Biochemist: The target is a 4'-phosphopantetheinyl transferase domain-containing protein from Enterococcus, possibly just one domain of it: MMDEAIIILKEQVGITTQETDWGFESVTAEREELDPTIIKVTNTDLPKLVLTHLYLYVEQESGKDFVVYFITDTTSSCEYTRGILVEGKLHWYSYGESHD

The starting antibody Fv, with heavy (HC) and light (LC) chains each numbered sequentially, is: VH: QVQLQQSGPEDVKPGASVKISCKASGYLKSFGAYNWNWVKQSPGKGLEWLAHILLEFLIRYNPSLKSRATLTVDKSSSTVYLELRSLTSEDSSVYYCARNDGYFSKIPIAYWGQGTTVTVSS VL: DIVMTQTPSSLPVSLGDQASISCRSSQSLLLSDGENLLEWYLQKPGQSPKLLIYKASNRFSGVPDRFSGSGSGTDFTLKISRVEAEDLGIYYCFQKYETPLTFGAGTKLELK

Backbone model:
Amino acid sequence: MMDEAIIILKEQVGITTQETDWGFESVTAEREELDPTIIKVTNTDLPKLVLTHLYLYVEQESGKDFVVYFITDTTSSCEYTRGILVEGKLHWYSYGESHD
Amino acid sequence: QVQLQQSGPEDVKPGASVKISCKASGYLKSFGAYNWNWVKQSPGKGLEWLAHILLEFLIRYNPSLKSRATLTVDKSSSTVYLELRSLTSEDSSVYYCARNDGYFSKIPIAYWGQGTTVTVSS
Amino acid sequence: DIVMTQTPSSLPVSLGDQASISCRSSQSLLLSDGENLLEWYLQKPGQSPKLLIYKASNRFSGVPDRFSGSGSGTDFTLKISRVEAEDLGIYYCFQKYETPLTFGAGTKLELK
């Protein structure tokens, strides 16, 4: 997922990064704890419990933050959605495989 | 150093709402990406963790709040808020805001506001 | 919820004594990387809590070396090698392993 976060940031925002530029944390969450805008735009009926994979890049000069997220089932076997928050606002997202 | 300045004391009646503010001063790049916490202290009960926001992504609440609370962040004013609704005398407490020493949940909570006293009396 | 049990609830001391405070969690706080998500705080009268120890044994910046934390899993200890007047107050342990995050009930360190 780190490699995917690097690729997504470059493709969707135009910023090139290395693994050492990123921090990451995986957190189990209930769907109600997620940002409502993410739930609305996924158009996917998330299960009550999900695993959230959060990748943070903070641009050194500006302090601008970029969060790349992946939302999966609790075993990380099924991905529901992924996206980028820029300064806490949803910039880009994609569905998981089952909803084209 | 980072300093957290909270809003002044509140004296309210049962059933009312209150919105407590916590303004950060000092140098903070990426204010919104920090983990912000609210902690309650009532006489005789010690400290109770109430809520946090993680990486501008997750907001988690202590179930003891029974959905009566809302945590919000205003980046433009470097301020974190806690709104408490449907207050009872059991909500009479000192409320602290606190920030982690970095961006992730494992990093310790190191910076605390001075506290805001809320008194709910009939 | 993880229950944090502190003992004793009150610890009377003379200045210069060694003090020891126990904290026990109802579940292990040990992560797979070997770190324990346990913090210690001191709250003096009329003040906000102050961080002393994080990850069970690491002193936060500016904390005197007379404070030491130890333990792993479910049993943790805070020790003060020689109590000073500025150390008096209420000590809390705090787990960050899972939400809701929870504090112990506190240990009041006070003069005899």

Structural biologist: Every structure here, and every gain, loss or lack of change, is computed rather than measured.

Biochemist: What happens with threonine in place of HC Ser105, in CDR-H3?

Structural biologist: Predicted affinity rises, so the swap is carried forward. Serine hydrogen-bonds to the target's strand residue Glu25 through both backbone and side chain. Threonine keeps both bonds and also packs against Glu25, probably thanks to its extra methyl group.

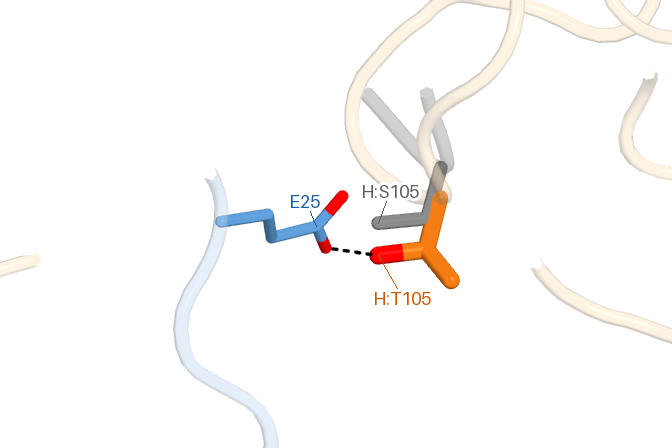
Threonine in place of HC Ser105 beside target Glu25, with the old side chain gray, the new one orange and target residues blue. These views use one predicted model apiece and draw its polar contacts as dashes; the discussion ignores those that don't recur across predictions.

Biochemist: And phenylalanine in place of HC Leu58, in CDR-H2?

Structural biologist: That candidate is expected to be a much weaker binder than the best design so far. Leucine rests against target Ala29, Glu33 and Leu34. With phenylalanine, no reliable binding arrangement emerges, so I can only suggest that a rigid ring fits that space poorly.

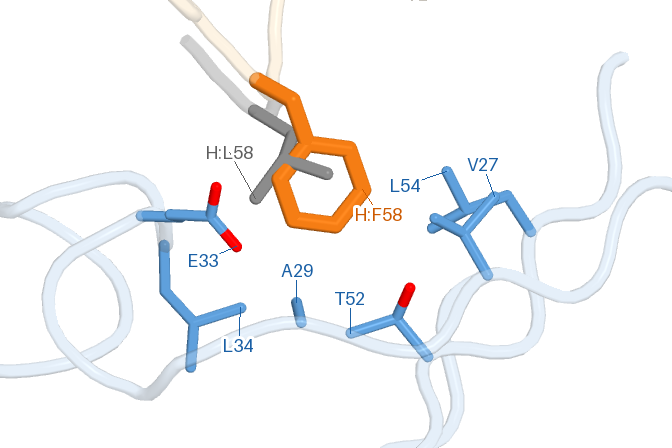
Phenylalanine in place of HC Leu58, with target Val27, Ala29, Glu33 and Leu34.

Biochemist: Next door, what about proline in place of HC Ile59?

Structural biologist: Predicted affinity falls sharply. Isoleucine only grazes target Glu33, yet the proline variant cannot be placed on the target with confidence. Proline restricts the backbone and lacks an amide hydrogen, so the trouble may lie in the loop's shape or main-chain bonding.

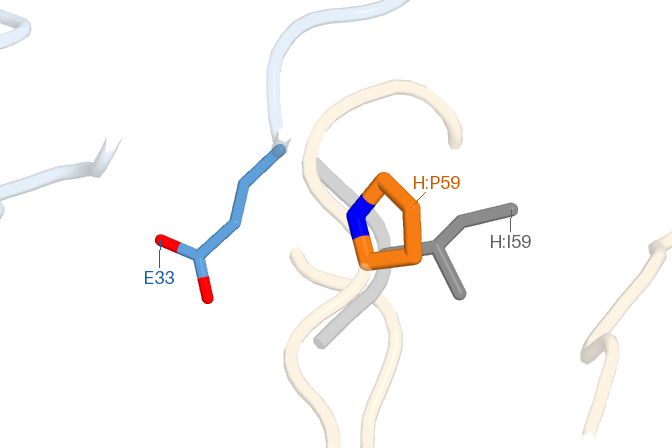
Proline in place of HC Ile59, near target Glu33.

Biochemist: How does leucine in place of HC Phe57, in the same loop, fare?

Structural biologist: It is predicted to be strongly deleterious. The ring sits among target Leu34, Ile38, Thr52, Leu54, Tyr69, Ile71 and Leu85, while its backbone hydrogen-bonds to that of Asp35. Leucine keeps the bond but packs only against Ile38, Leu54 and Leu85. HC Ser30 and Ala33 also lose packing. Hydrophobicity alone seems insufficient to fill this pocket.

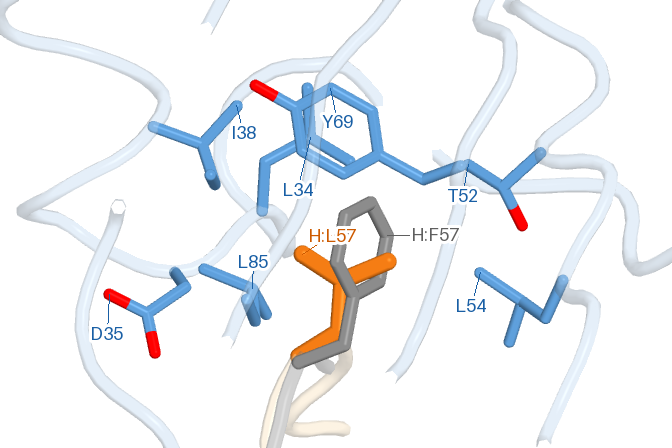
Leucine in place of HC Phe57, among target Leu34, Ile38, Leu54, Tyr69 and Leu85.

Biochemist: What does proline in place of HC Leu58 do?

Structural biologist: We expect a far weaker binder. There is no trustworthy pose to compare with leucine's packing on target Ala29, Glu33 and Leu34. Since phenylalanine also does badly, the position may need leucine's particular shape as well as an unconstrained backbone.

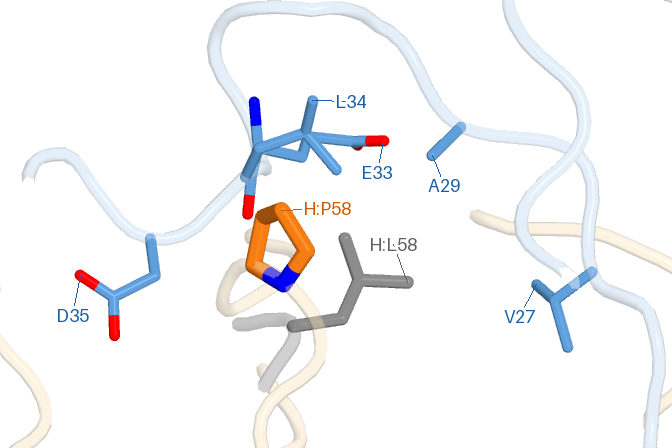
Proline in place of HC Leu58, laid onto the earlier design's pose, near target Ala29, Glu33 and Leu34.

Biochemist: Over in CDR-H1, what about aspartate in place of HC Ser30?

Structural biologist: Predicted affinity falls a long way. Serine packs on target Val58 and hydrogen-bonds to Asp65. The variant's position on the target is uncertain, but aspartate would plausibly replace that hydrogen bond with repulsion between two carboxylates.

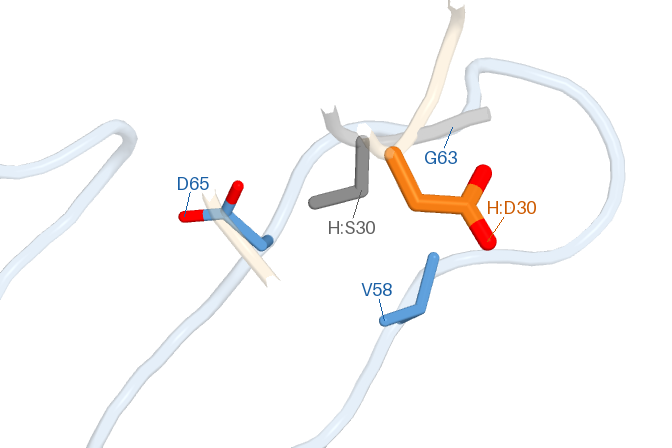
Aspartate in place of HC Ser30, with target Val58, Gly63 and Asp65.

Biochemist: And lysine in place of HC Phe104, in CDR-H3?

Structural biologist: This swap is predicted to be highly deleterious. Phenylalanine lies across target Gly23, Phe24, Glu25 and Leu56, whereas lysine merely brushes Gly23. HC Ala33, Leu54 and Leu58 each lose a contact too. A flexible, charged chain apparently cannot replace a flat ring on these strands, even with a glutamate nearby.

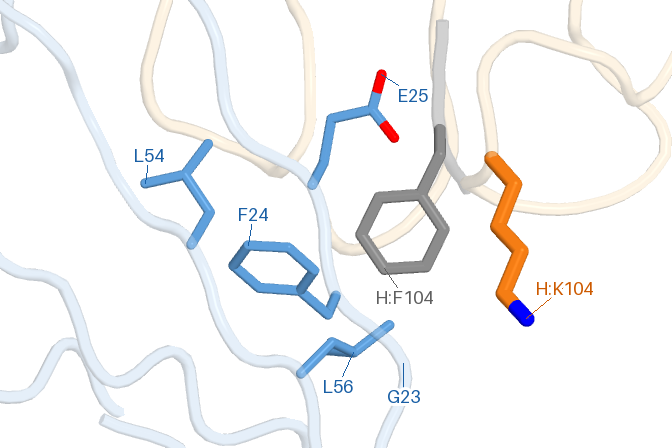
Lysine in place of HC Phe104, with target Gly23, Phe24, Glu25 and Leu56.

Biochemist: What comes of arginine in place of HC Ser30?

Structural biologist: Predicted affinity falls steeply, and the complex is not confidently modelled. Arginine might seem a natural partner for target Asp65, but both charges now do poorly here. I infer that serine's small size matters in the space by Asp65 and Val58.

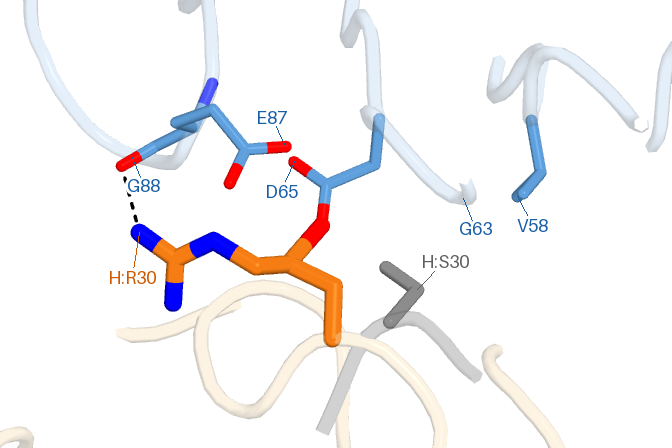
Arginine in place of HC Ser30, with target Val58, Asp65 and Glu87.

Biochemist: How about methionine in place of HC Phe104?

Structural biologist: The candidate is expected to be a much weaker binder, and it has no dependable pose. Methionine is hydrophobic but lacks the broad face that phenylalanine lays against target Gly23 through Glu25 and Leu56, which may be the difficulty.

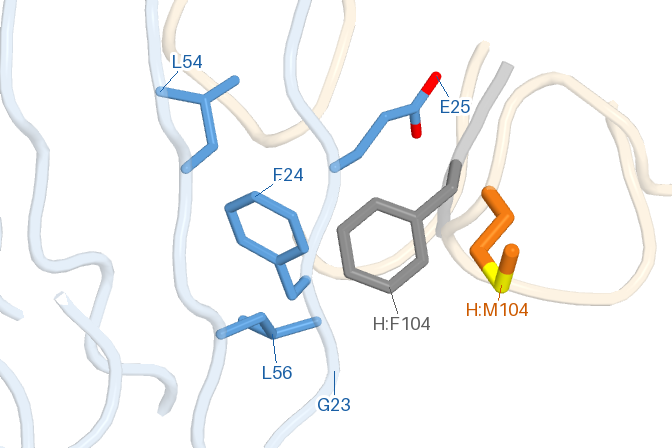
Methionine in place of HC Phe104, with target Gly23, Phe24, Glu25 and Leu56.

Biochemist: And tryptophan in place of HC Phe104?

Structural biologist: It is predicted to be severely deleterious, again without a convincing complex. Being aromatic is evidently not enough. Together with lysine and methionine, this suggests that the target patch around Phe24 and Leu56 suits both the flatness and the size of a phenyl ring.

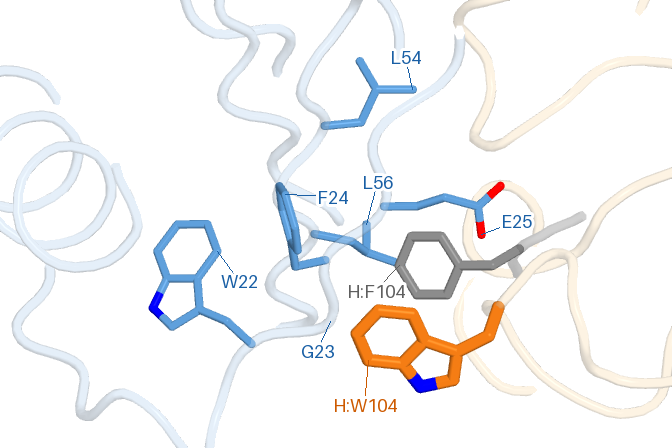
Tryptophan in place of HC Phe104, with target Trp22, Gly23, Phe24, Glu25 and Leu56.

Biochemist: Back in CDR-H2, what does leucine in place of HC Ile59 give?

Structural biologist: The swap is predicted to be neutral, and isoleucine stays. A glancing contact with target Glu33 becomes a hydrogen bond between the two backbones, while HC Leu54 loses its packing on target Val27. These may offset each other, and the side chain itself seems to contribute little.

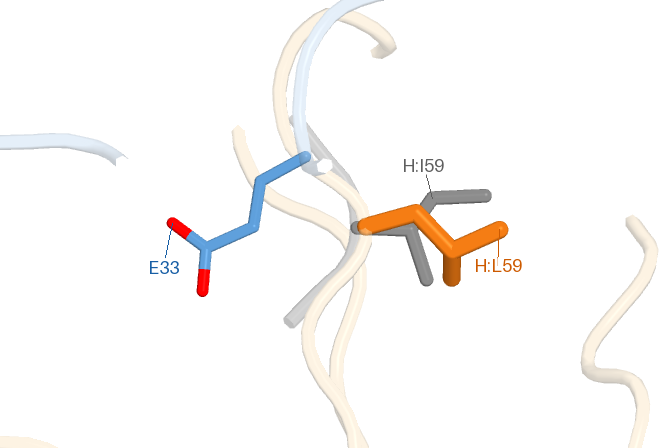
Leucine in place of HC Ile59, beside target Glu33.

Biochemist: What about arginine in place of HC Glu56, also in CDR-H2?

Structural biologist: That is predicted to be beneficial, and it joins Thr105 in the best design so far. Glutamate packs on target Gly88 and hydrogen-bonds to its backbone, but sits close to the like charge of Asp65. Arginine forms salt bridges with Asp65 and Glu87, hydrogen-bonds to the Glu87 backbone, and packs on Glu87 and Gly88.

Elsewhere, HC Ser30 gains a hydrogen bond to the target's Gly63 backbone, and HC Leu55 gains packing on target Val67. HC Leu58 loses contact with target Ala29 and Glu33, and the framework's HC Lys75 loses a salt bridge to Asp65. Turning repulsion into attraction probably outweighs those losses.

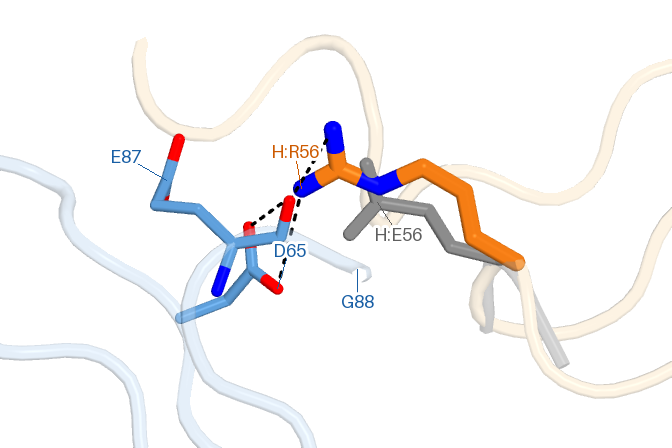
Arginine in place of HC Glu56, with target Asp65, Glu87 and Gly88.

Biochemist: What does arginine do in place of HC Ile59?

Structural biologist: Predicted affinity holds about level, so the swap is not kept. In the best design so far, isoleucine already makes the backbone hydrogen bond with target Glu33. Arginine retains it and adds a salt bridge to Asp35. That pair may be too exposed to water to yield a net gain.

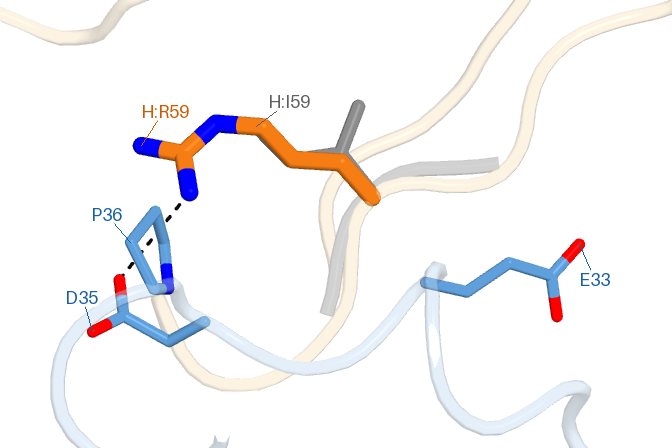
Arginine in place of HC Ile59, with target Glu33, Asp35 and Pro36.

Biochemist: And histidine in place of HC Phe57?

Structural biologist: A far weaker binder is expected. Histidine packs on target Asp35, Ile38, Leu54 and Leu85, but loses Leu34, Thr52, Tyr69, Ile71 and the backbone bond to Asp35. HC Leu58 and Thr105 gain some packing, while HC Lys75 and Lys106 each lose a contact. Like leucine, histidine probably underfills the pocket, and its polar ring is a poor match for the largely hydrophobic lining.

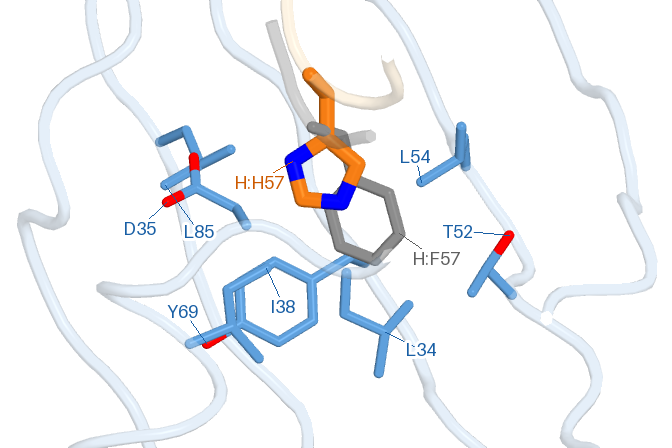
Histidine in place of HC Phe57, among target Leu34, Asp35, Ile38, Tyr69 and Leu85.

Biochemist: How does threonine in place of HC Ile59 turn out?

Structural biologist: Predicted affinity rises, and the swap is kept. Threonine makes the same backbone hydrogen bond to target Glu33 as isoleucine. The only new contact is elsewhere, a hydrogen bond from HC Lys75 to the target's Gly63 backbone, so the local contacts don't explain the gain.

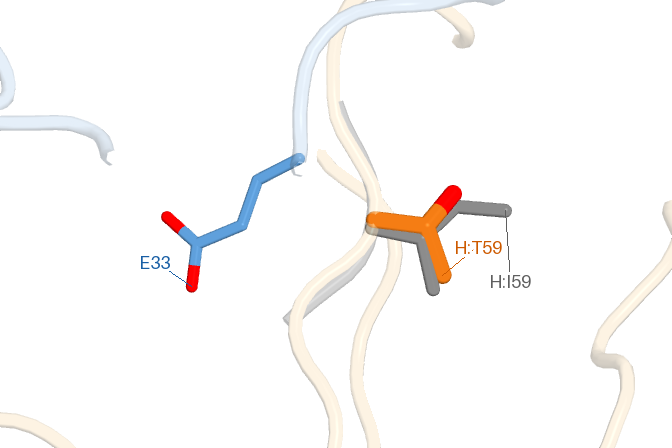
Threonine in place of HC Ile59, beside target Glu33.

Biochemist: Which design comes out best overall?

Structural biologist: The one carrying HC Arg56, Thr59 and Thr105, with the LC unchanged. It has a confidently modelled interface and is expected to be a much stronger binder than the starting Fv. Its sequence is: VH: QVQLQQSGPEDVKPGASVKISCKASGYLKSFGAYNWNWVKQSPGKGLEWLAHILLRFLTRYNPSLKSRATLTVDKSSSTVYLELRSLTSEDSSVYYCARNDGYFTKIPIAYWGQGTTVTVSS VL: DIVMTQTPSSLPVSLGDQASISCRSSQSLLLSDGENLLEWYLQKPGQSPKLLIYKASNRFSGVPDRFSGSGSGTDFTLKISRVEAEDLGIYYCFQKYETPLTFGAGTKLELK

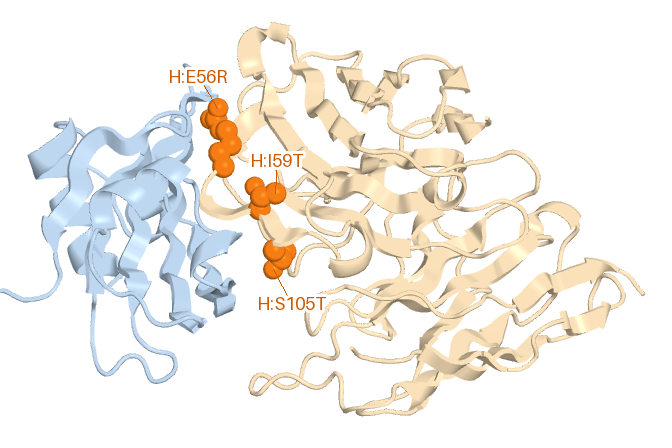
The whole final complex, with the target pale blue, the binder pale orange and side chains that differ from the start as orange spheres.

Biochemist: So what does this target want from a binder?

Structural biologist: The predictions favor an HC interface anchored by two phenylalanines. HC Phe57 fills the pocket that includes target Ile38, Tyr69 and Leu85, and HC Phe104 covers Gly23 through Glu25 and Leu56. HC Leu54, Leu55, Leu58 and Tyr103 add hydrophobic packing around them.

For the polar contacts, they favor arginine at HC 56, facing target Asp65 and Glu87, and threonine at HC 105, bonding to Glu25. HC Lys29, Arg60, Lys75 and Lys106 supply further hydrogen bonds or salt bridges. HC 59 binds through its backbone and tolerates several side chains, with threonine the best of those tried.

They argue against replacing either anchoring phenylalanine, proline at HC 58 or 59, phenylalanine at HC 58, and aspartate or arginine instead of the small serine at HC 30. Although the target is acidic, added positive charge is predicted to help only at HC 56, where it replaces a repelling glutamate and reaches two carboxylates.